The binder in this story covers a mostly helical face of Complexin-2 from Eubacterium, where a strip of hydrophobic side chains runs between polar and charged ones. It is a nanobody of 125 residues, and its third binding loop, CDR3, makes most of the starting contacts. All structures and outcomes here are computed predictions, and none has been checked at the bench.

Target sequence: MNKFITVYNIMLFVWHAVSEYKDRDISDDAVCEEMVRELNGICRAYPEEHEKSLVRTIATAIMEYIYEK

Starting nanobody: QVQLQESGGGLVQAGGSLRLSCAASGGSLSRYVVGWFRQAPGKEREFVAASSRSGSTTYYADSVRGRFTISRDNAKNTVYLEMNSLKPEDTAVYYCAADWDIAGTPYSESFYRFWGQGTQVTVSS

Numbering runs sequentially along each chain, without an antibody scheme. Mutated residues always belong to the binder, and the partners they touch belong to the target. Each mutant is built from and compared with the working design, the best one so far.

Q: Ala103 in CDR3 rests on the target's Cys43 and hydrogen-bonds through its backbone to Asn40. If we change it to Tyr, do we lose affinity?

A: No, we are predicted to gain it. Tyr keeps both contacts, packs against Lys52 and hydrogen-bonds to Glu49, probably helping by reaching surface that Ala cannot. This becomes the working design.

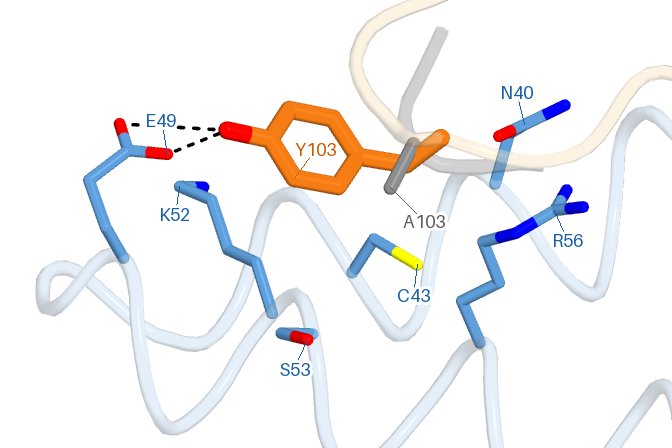
Ala103 to Tyr near Asn40, Cys43, Glu49 and Lys52, with the old side chain gray, the new one orange and target residues blue. Each close-up shows one of several predicted models, with close polar atoms joined by dashes; only those that persist from model to model count as bonds in the text.

Q: Tyr103 now touches Asn40, Cys43, Glu49 and Lys52. Can you tell me whether Tyr103 to Pro damages the interface?

A: Yes, predicted binding suffers badly, and no reliable complex emerges. Proline lacks a backbone NH and restricts the loop's shape, which may disrupt the bond to Asn40.

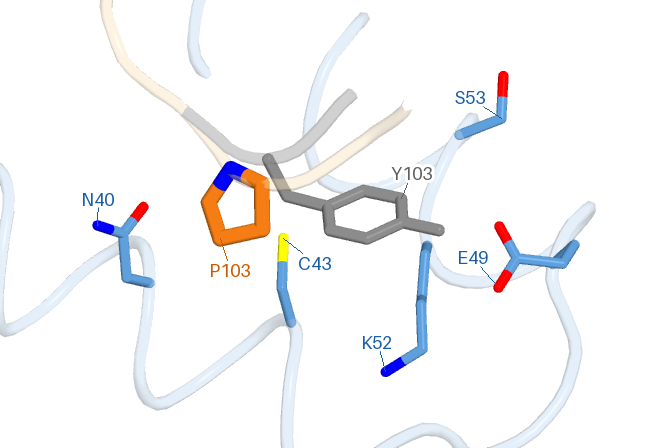
Tyr103 to Pro, with target Asn40, Cys43 and Glu49.

Q: What's the binding verdict on Tyr103 to Phe, which removes only the hydroxyl from the ring lying against Cys43 and Lys52?

A: Unfavorable: much weaker predicted binding, with no trustworthy placement. Ala managed without a hydroxyl, so perhaps a large ring suits this charged corner only when it has a polar tip.

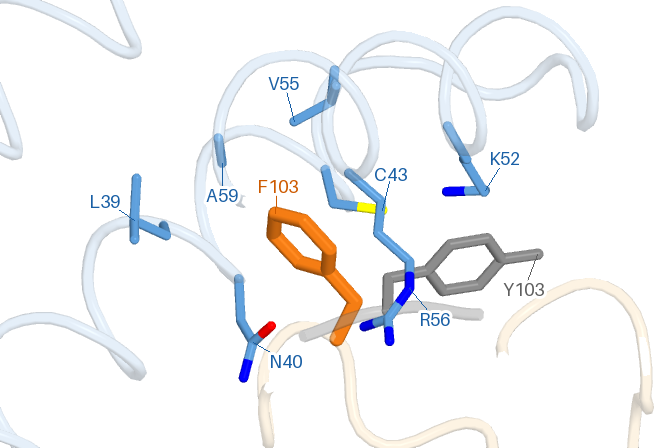
Tyr103 to Phe, with target Asn40, Cys43 and Lys52.

Q: Tyr32 hydrogen-bonds to Glu68, Phe111 lies against Arg56, and Arg113 forms salt bridges with Glu64 and Glu68. If we make Tyr32 to Glu, Phe111 to Trp and Arg113 to Tyr, do we lose affinity?

A: Yes, predicted affinity falls steeply, and the docking becomes uncertain. Adding a negative charge and removing a positive one beside two target glutamates is a plausible cause, though no single mutation can be blamed.

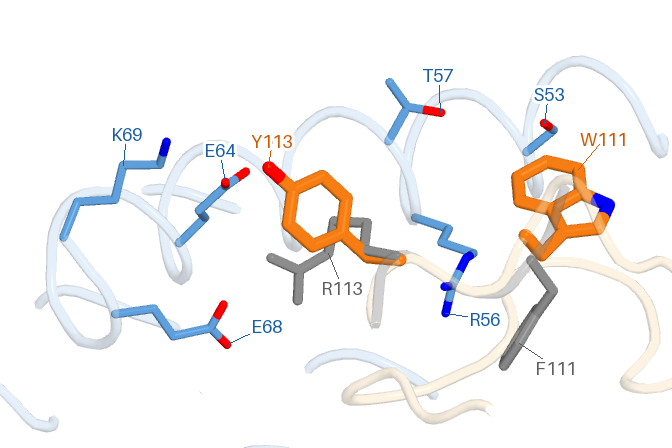
Arg113 to Tyr and Phe111 to Trp, laid onto the earlier design's pose, with target Arg56, Glu64 and Glu68.

Q: Asp101 hydrogen-bonds to Asn40 through its backbone. Does Asp101 to Trp damage the interface?

A: Yes, modelled binding suffers severely, with no dependable pose. Losing a side-chain contact cannot explain it, but Asp may help shape the loop.

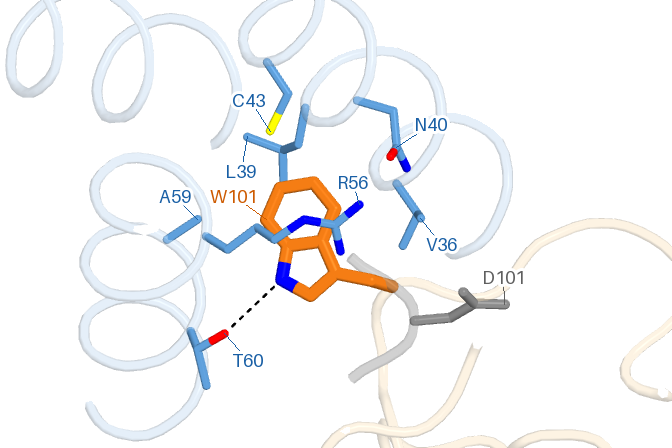
Asp101 to Trp, with target Val36, Leu39 and Asn40.

Q: Thr105 in CDR3 has no steady contact with the target. What's the verdict on Thr105 to Asp?

A: Favorable: stronger predicted binding. Asp makes no steady contact either, but the binder's Ile102 now packs against Val36, so the benefit may come indirectly through loop shape. Asp105 joins the working design.

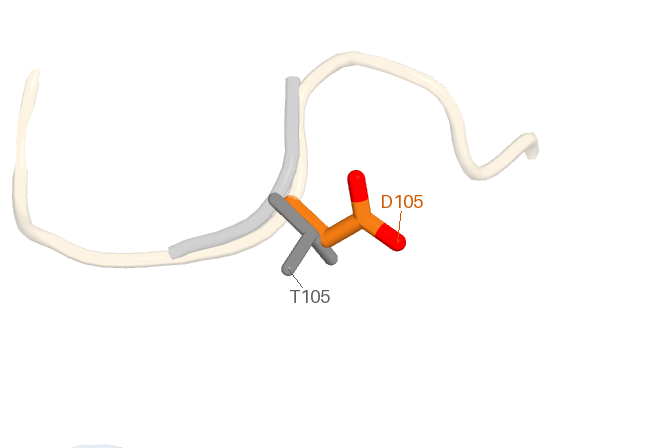
Thr105 to Asp, with no target residue close enough to draw.

Q: In the working design, Arg53 of CDR2 leans on Glu33. If we change it to Gln, do we lose affinity?

A: No, predicted affinity is about the same. Gln packs against Glu33 and Val36, suggesting that a positive charge is dispensable here. Without a clear gain, Arg stays.

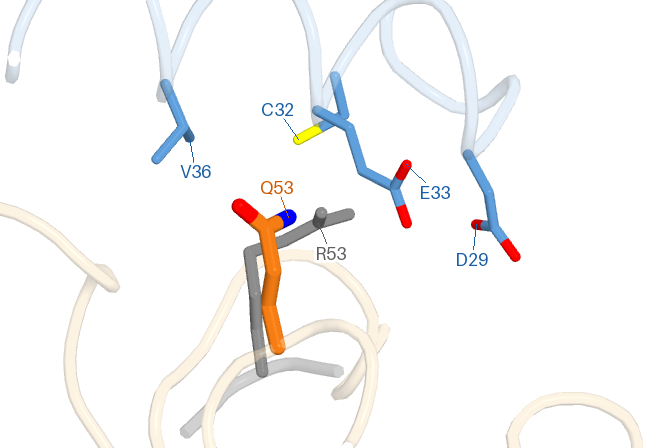
Arg53 to Gln, with target Glu33 and Val36.

Q: Arg113 packs on Glu64 and pairs with the charges of both Glu64 and Glu68. Would you expect Arg113 to Ala to damage the interface?

A: Yes, predicted binding suffers greatly. Ala loses touch with the target, and the binder's Trp100 loses its hydrogen bond to Glu68. The binder's Arg31 picks up a salt bridge to Glu68, but this acidic patch seems to need the long, positive side chain at 113.

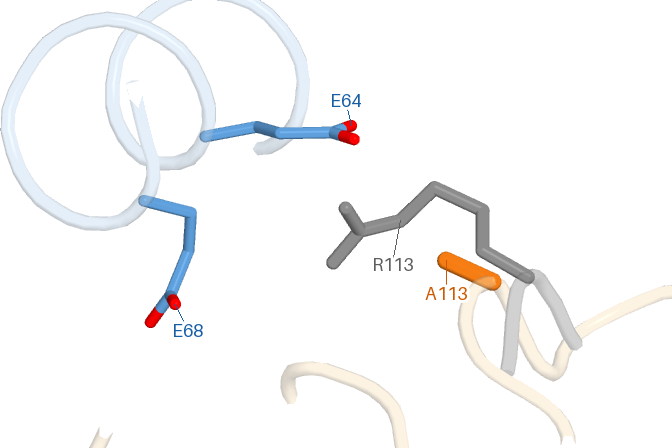
Arg113 to Ala, with target Glu64 and Glu68.

Q: The binder's Ser56 has no steady partner, Tyr103 spans Asn40 to Lys52, and Arg113 holds Glu64 and Glu68. What's the verdict on Ser56 to Gly, Tyr103 to Ile and Arg113 to Ala together?

A: Unfavorable: far weaker predicted binding and no credible complex. Arg113 to Ala was costly alone, so we learn little about the other two.

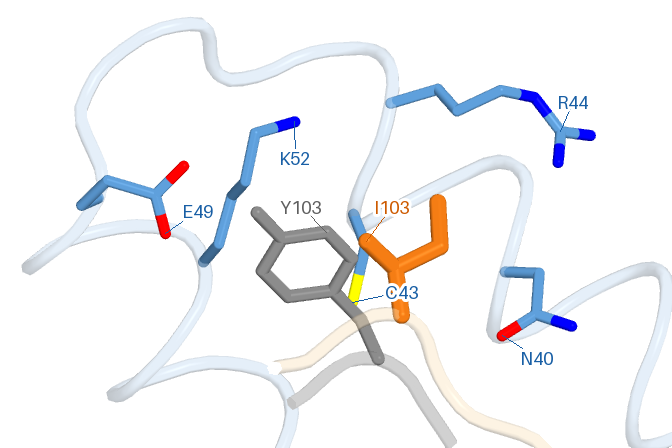
Tyr103 to Ile, with target Asn40, Cys43 and Lys52.

Q: Asp99 in CDR3 forms a salt bridge with the target's Arg56. If we make it Asn, do we lose affinity?

A: Yes, predicted affinity drops sharply, and the binder finds no convincing position. Asn is nearly the same shape but neutral, which points to the charge as what matters.

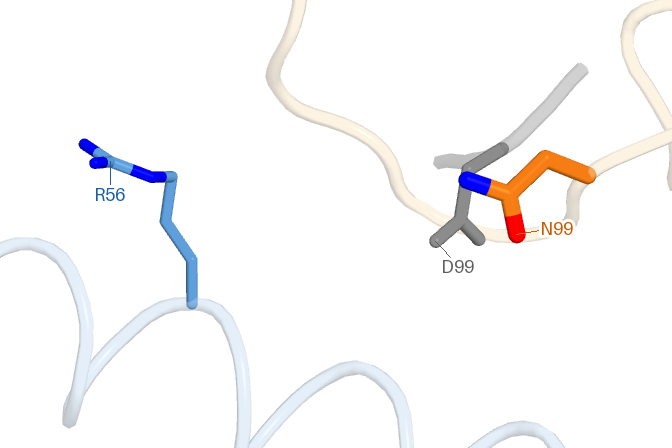
Asp99 to Asn, with target Arg56.

Q: Phe111 packs on that same Arg56 and makes a backbone hydrogen bond to it. Can you tell me whether Phe111 to Asp damages the interface?

A: Yes, computed binding suffers heavily. Asp keeps both contacts but forms no salt bridge, while the binder's Trp100 lets go of Glu68. The arginine may prefer a flat aromatic face here to another negative charge.

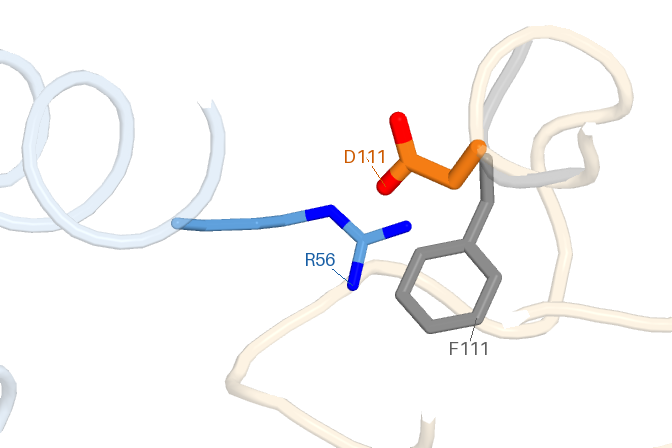
Phe111 to Asp, with target Arg56.

Q: What's the verdict on Asp101 to Gly, at the position whose backbone bonds to Asn40?

A: Unfavorable: much weaker predicted binding. Gly only grazes Val36 and Asn40, the hydrogen bond is gone, and neighboring Trp100 slips off the target's Met35 and Val36. A more flexible loop could be responsible.

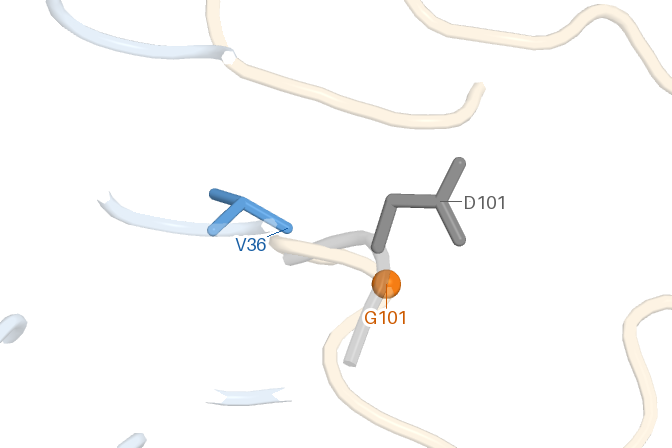
Asp101 to Gly, with target Val36.

Q: If we instead make Asp101 to Phe at that Asn40 contact, do we lose affinity?

A: Yes, predicted affinity falls a long way. Phe merely brushes Val36, and the bond to Asn40 again disappears. With both tiny and bulky replacements faring poorly, Asp's short, polar side chain probably supports the local backbone geometry.

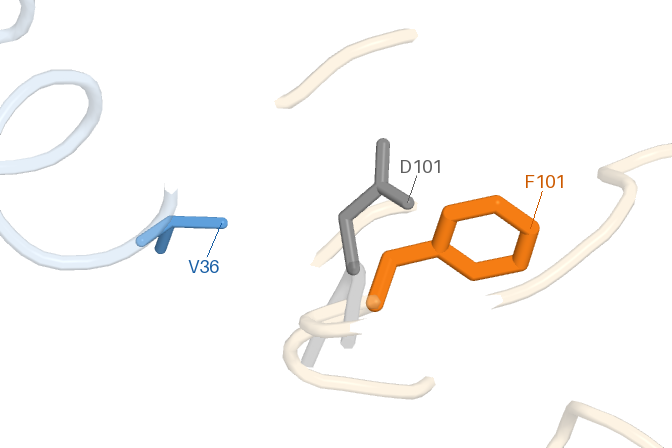
Asp101 to Phe, with target Val36.

Q: Trp100 packs against Met35, Val36, Thr60, Met63, Tyr67 and Glu68, and hydrogen-bonds to Arg56 and Glu68. Does Trp100 to Thr damage the interface?

A: Yes, predicted binding suffers badly, leaving no well-defined complex. Thr is presumably too small to cover the hydrophobic strip as the broad indole ring does.

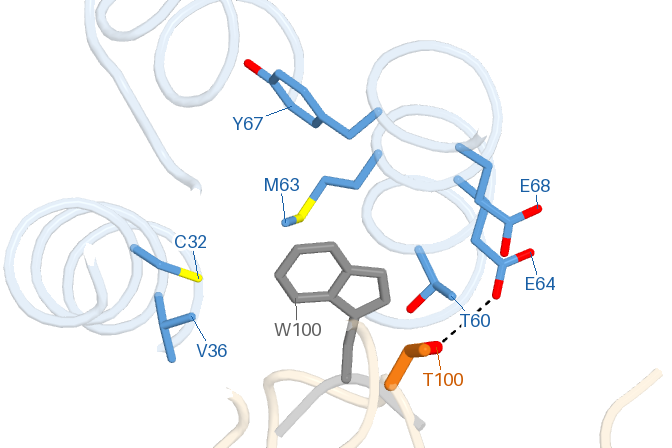
Trp100 to Thr, with target Val36, Thr60, Met63 and Glu68.

Q: In CDR1, Ser30 hydrogen-bonds to Asp29 and Tyr32 to Glu68, while Tyr103 in CDR3 reaches Glu49 and Lys52. What's the verdict on Ser30 to His, Tyr32 to Phe and Tyr103 to Ile?

A: Unfavorable: far weaker predicted binding. His packs on Ser27 and Cys32, Phe loses contact, and Ile keeps Asn40 and Cys43 but trades Glu49 and Lys52 for Arg44. Each mutation gives up a side-chain hydrogen bond, so they may share the cost.

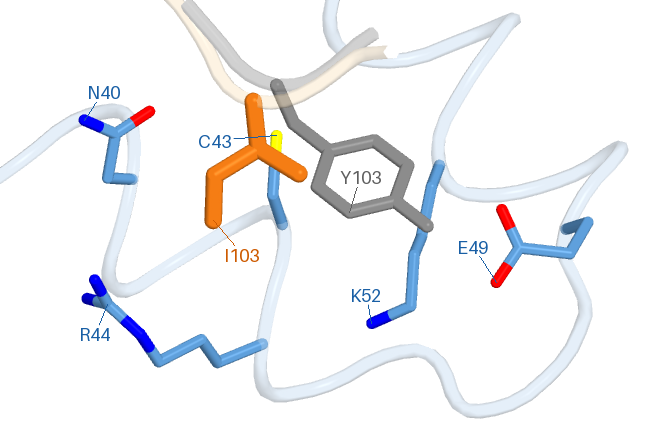
Tyr103 to Ile, with target Cys43, Arg44, Glu49 and Lys52.

Q: Arg31 packs on Cys32, Arg53 on Glu33 and Phe114 on Glu68. If we make Arg31 to Trp, Arg53 to Asn and Phe114 to Asn, do we lose affinity?

A: No, we are predicted to gain a great deal. Trp31 spreads across Ile26, Cys32, Val36 and Tyr67, while Asn53 hardly meets the target and Asn114 has no steady partner. The backbones of the binder's Gln1 and Gly26 also bond to Lys69. Burying hydrophobic surface under Trp31 is an appealing explanation, but none of these mutations is tested alone. All three enter the working design.

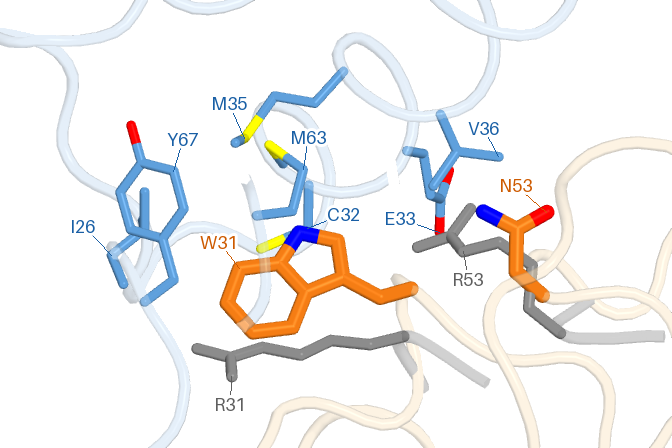
Arg31 to Trp and Arg53 to Asn, with target Ile26, Cys32, Glu33, Val36 and Tyr67.

Q: Ser28 skims Asp29 and Cys32, Trp31 covers the patch around Ile26 and Tyr67, and Tyr32 bonds to Glu68. Do Ser28 to Ile, Trp31 to Leu and Tyr32 to His damage the interface?

A: Yes, predicted binding suffers greatly, and the pose becomes unreliable. Leu may be too small for that patch, although the other two mutations could matter as much.

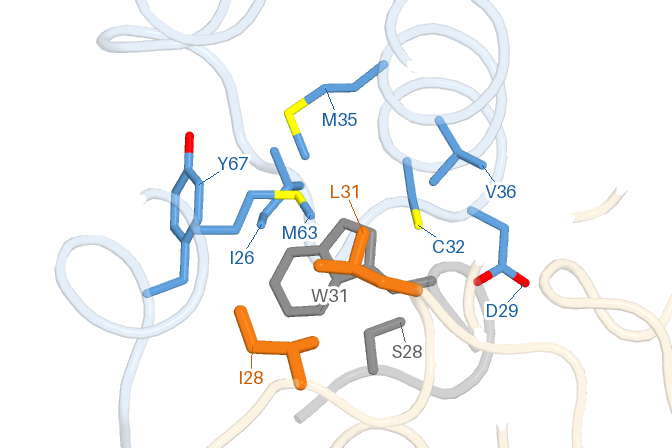
Trp31 to Leu and Ser28 to Ile, with target Ile26, Asp29, Cys32 and Tyr67.

Q: Ser30 bonds to Asp29 and touches Cys32, Trp100 now lies on Thr60, Met63, Glu64 and Glu68, and Asp101 bonds to Asn40. What's the verdict on Ser30 to Val, Trp100 to Tyr and Asp101 to Trp?

A: Unfavorable: much weaker predicted binding. Val loses Asp29, Tyr keeps most of Trp100's contacts but not its hydrogen bond to Glu64, and Trp101 retains Asn40 while touching Val36. Asp101 to Trp already fared poorly alone, so it may account for much of the drop.

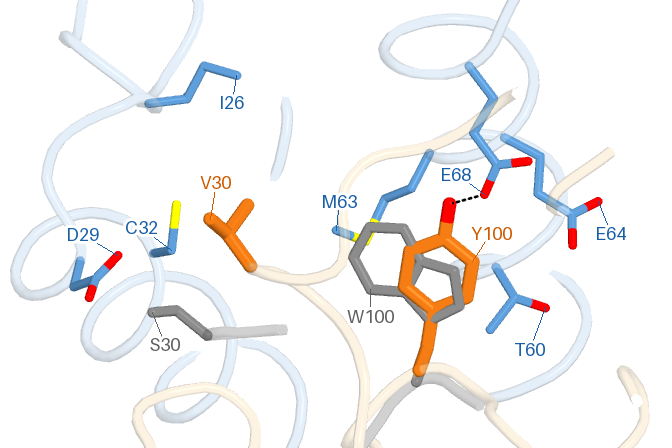
Trp100 to Tyr and Ser30 to Val, with target Asp29, Cys32, Met63 and Glu64.

Q: Asp101 and Tyr103 both bond to Asn40, Tyr103 also packs on Cys43, Lys52 and Ser53, and Arg113 pairs with Glu64 while sitting near the like-charged Arg56. If we make Asp101 to Glu, Tyr103 to Gly and Arg113 to Trp, do we lose affinity?

A: Yes, predicted affinity falls steeply, with no reliable docking. Removing a ring and a salt bridge while altering a sensitive loop position offers several possible causes that we cannot separate.

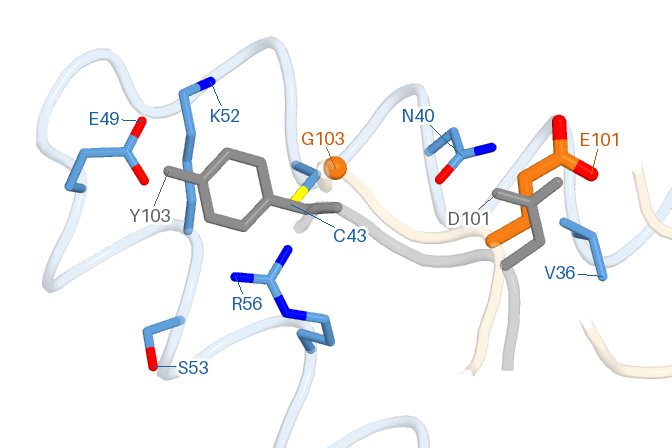
Tyr103 to Gly and Asp101 to Glu, with target Asn40, Cys43, Lys52 and Ser53.

The best design overall carries Arg31 to Trp, Arg53 to Asn, Ala103 to Tyr, Thr105 to Asp and Phe114 to Asn. Its interface is modelled with confidence, and it is predicted to bind far better than the start.

Final nanobody: QVQLQESGGGLVQAGGSLRLSCAASGGSLSWYVVGWFRQAPGKEREFVAASSNSGSTTYYADSVRGRFTISRDNAKNTVYLEMNSLKPEDTAVYYCAADWDIYGDPYSESFYRNWGQGTQVTVSS

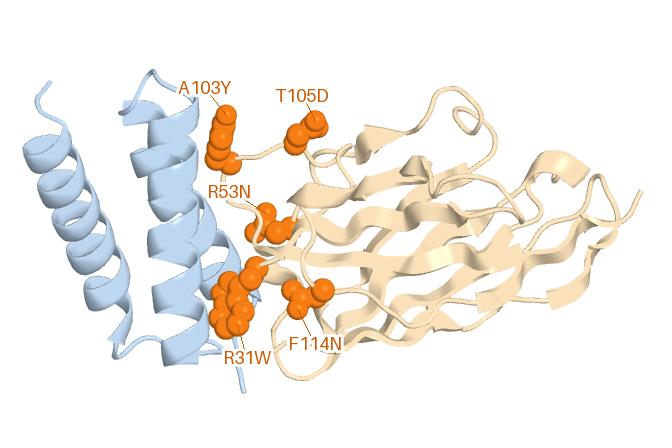
The final complex, with the target pale blue, the binder pale orange and the side chains that differ from the start as orange spheres.

So what does this target want? The predictions favor a CDR3 built around the target's Arg56, with a negative Asp99 to pair with it, an aromatic Phe111 against it and Ile102 packed between it and Leu39. They favor a broad Trp100 over Thr60 and Met63, a positive Arg113 facing Glu64, and Tyr103 across Cys43 and Lys52. Asp101 and Asp105 are preferred too, possibly for loop shape.

In CDR1, the best design places Trp31 on the hydrophobic patch of Ile26, Cys32, Val36 and Tyr67, and keeps the hydroxyls of Ser30 and Tyr32 for the target's Asp29 and Glu68, though none of these is tested in isolation. Binder position 53 appears more forgiving.

The predictions argue against removing the charge at 99 or 113, shrinking Trp100, putting Asp at 111, placing Gly or a large ring at 101, and using Pro or Phe at 103. Even swaps as modest as Asp to Asn or Tyr to Phe can be enough to undo the modelled complex.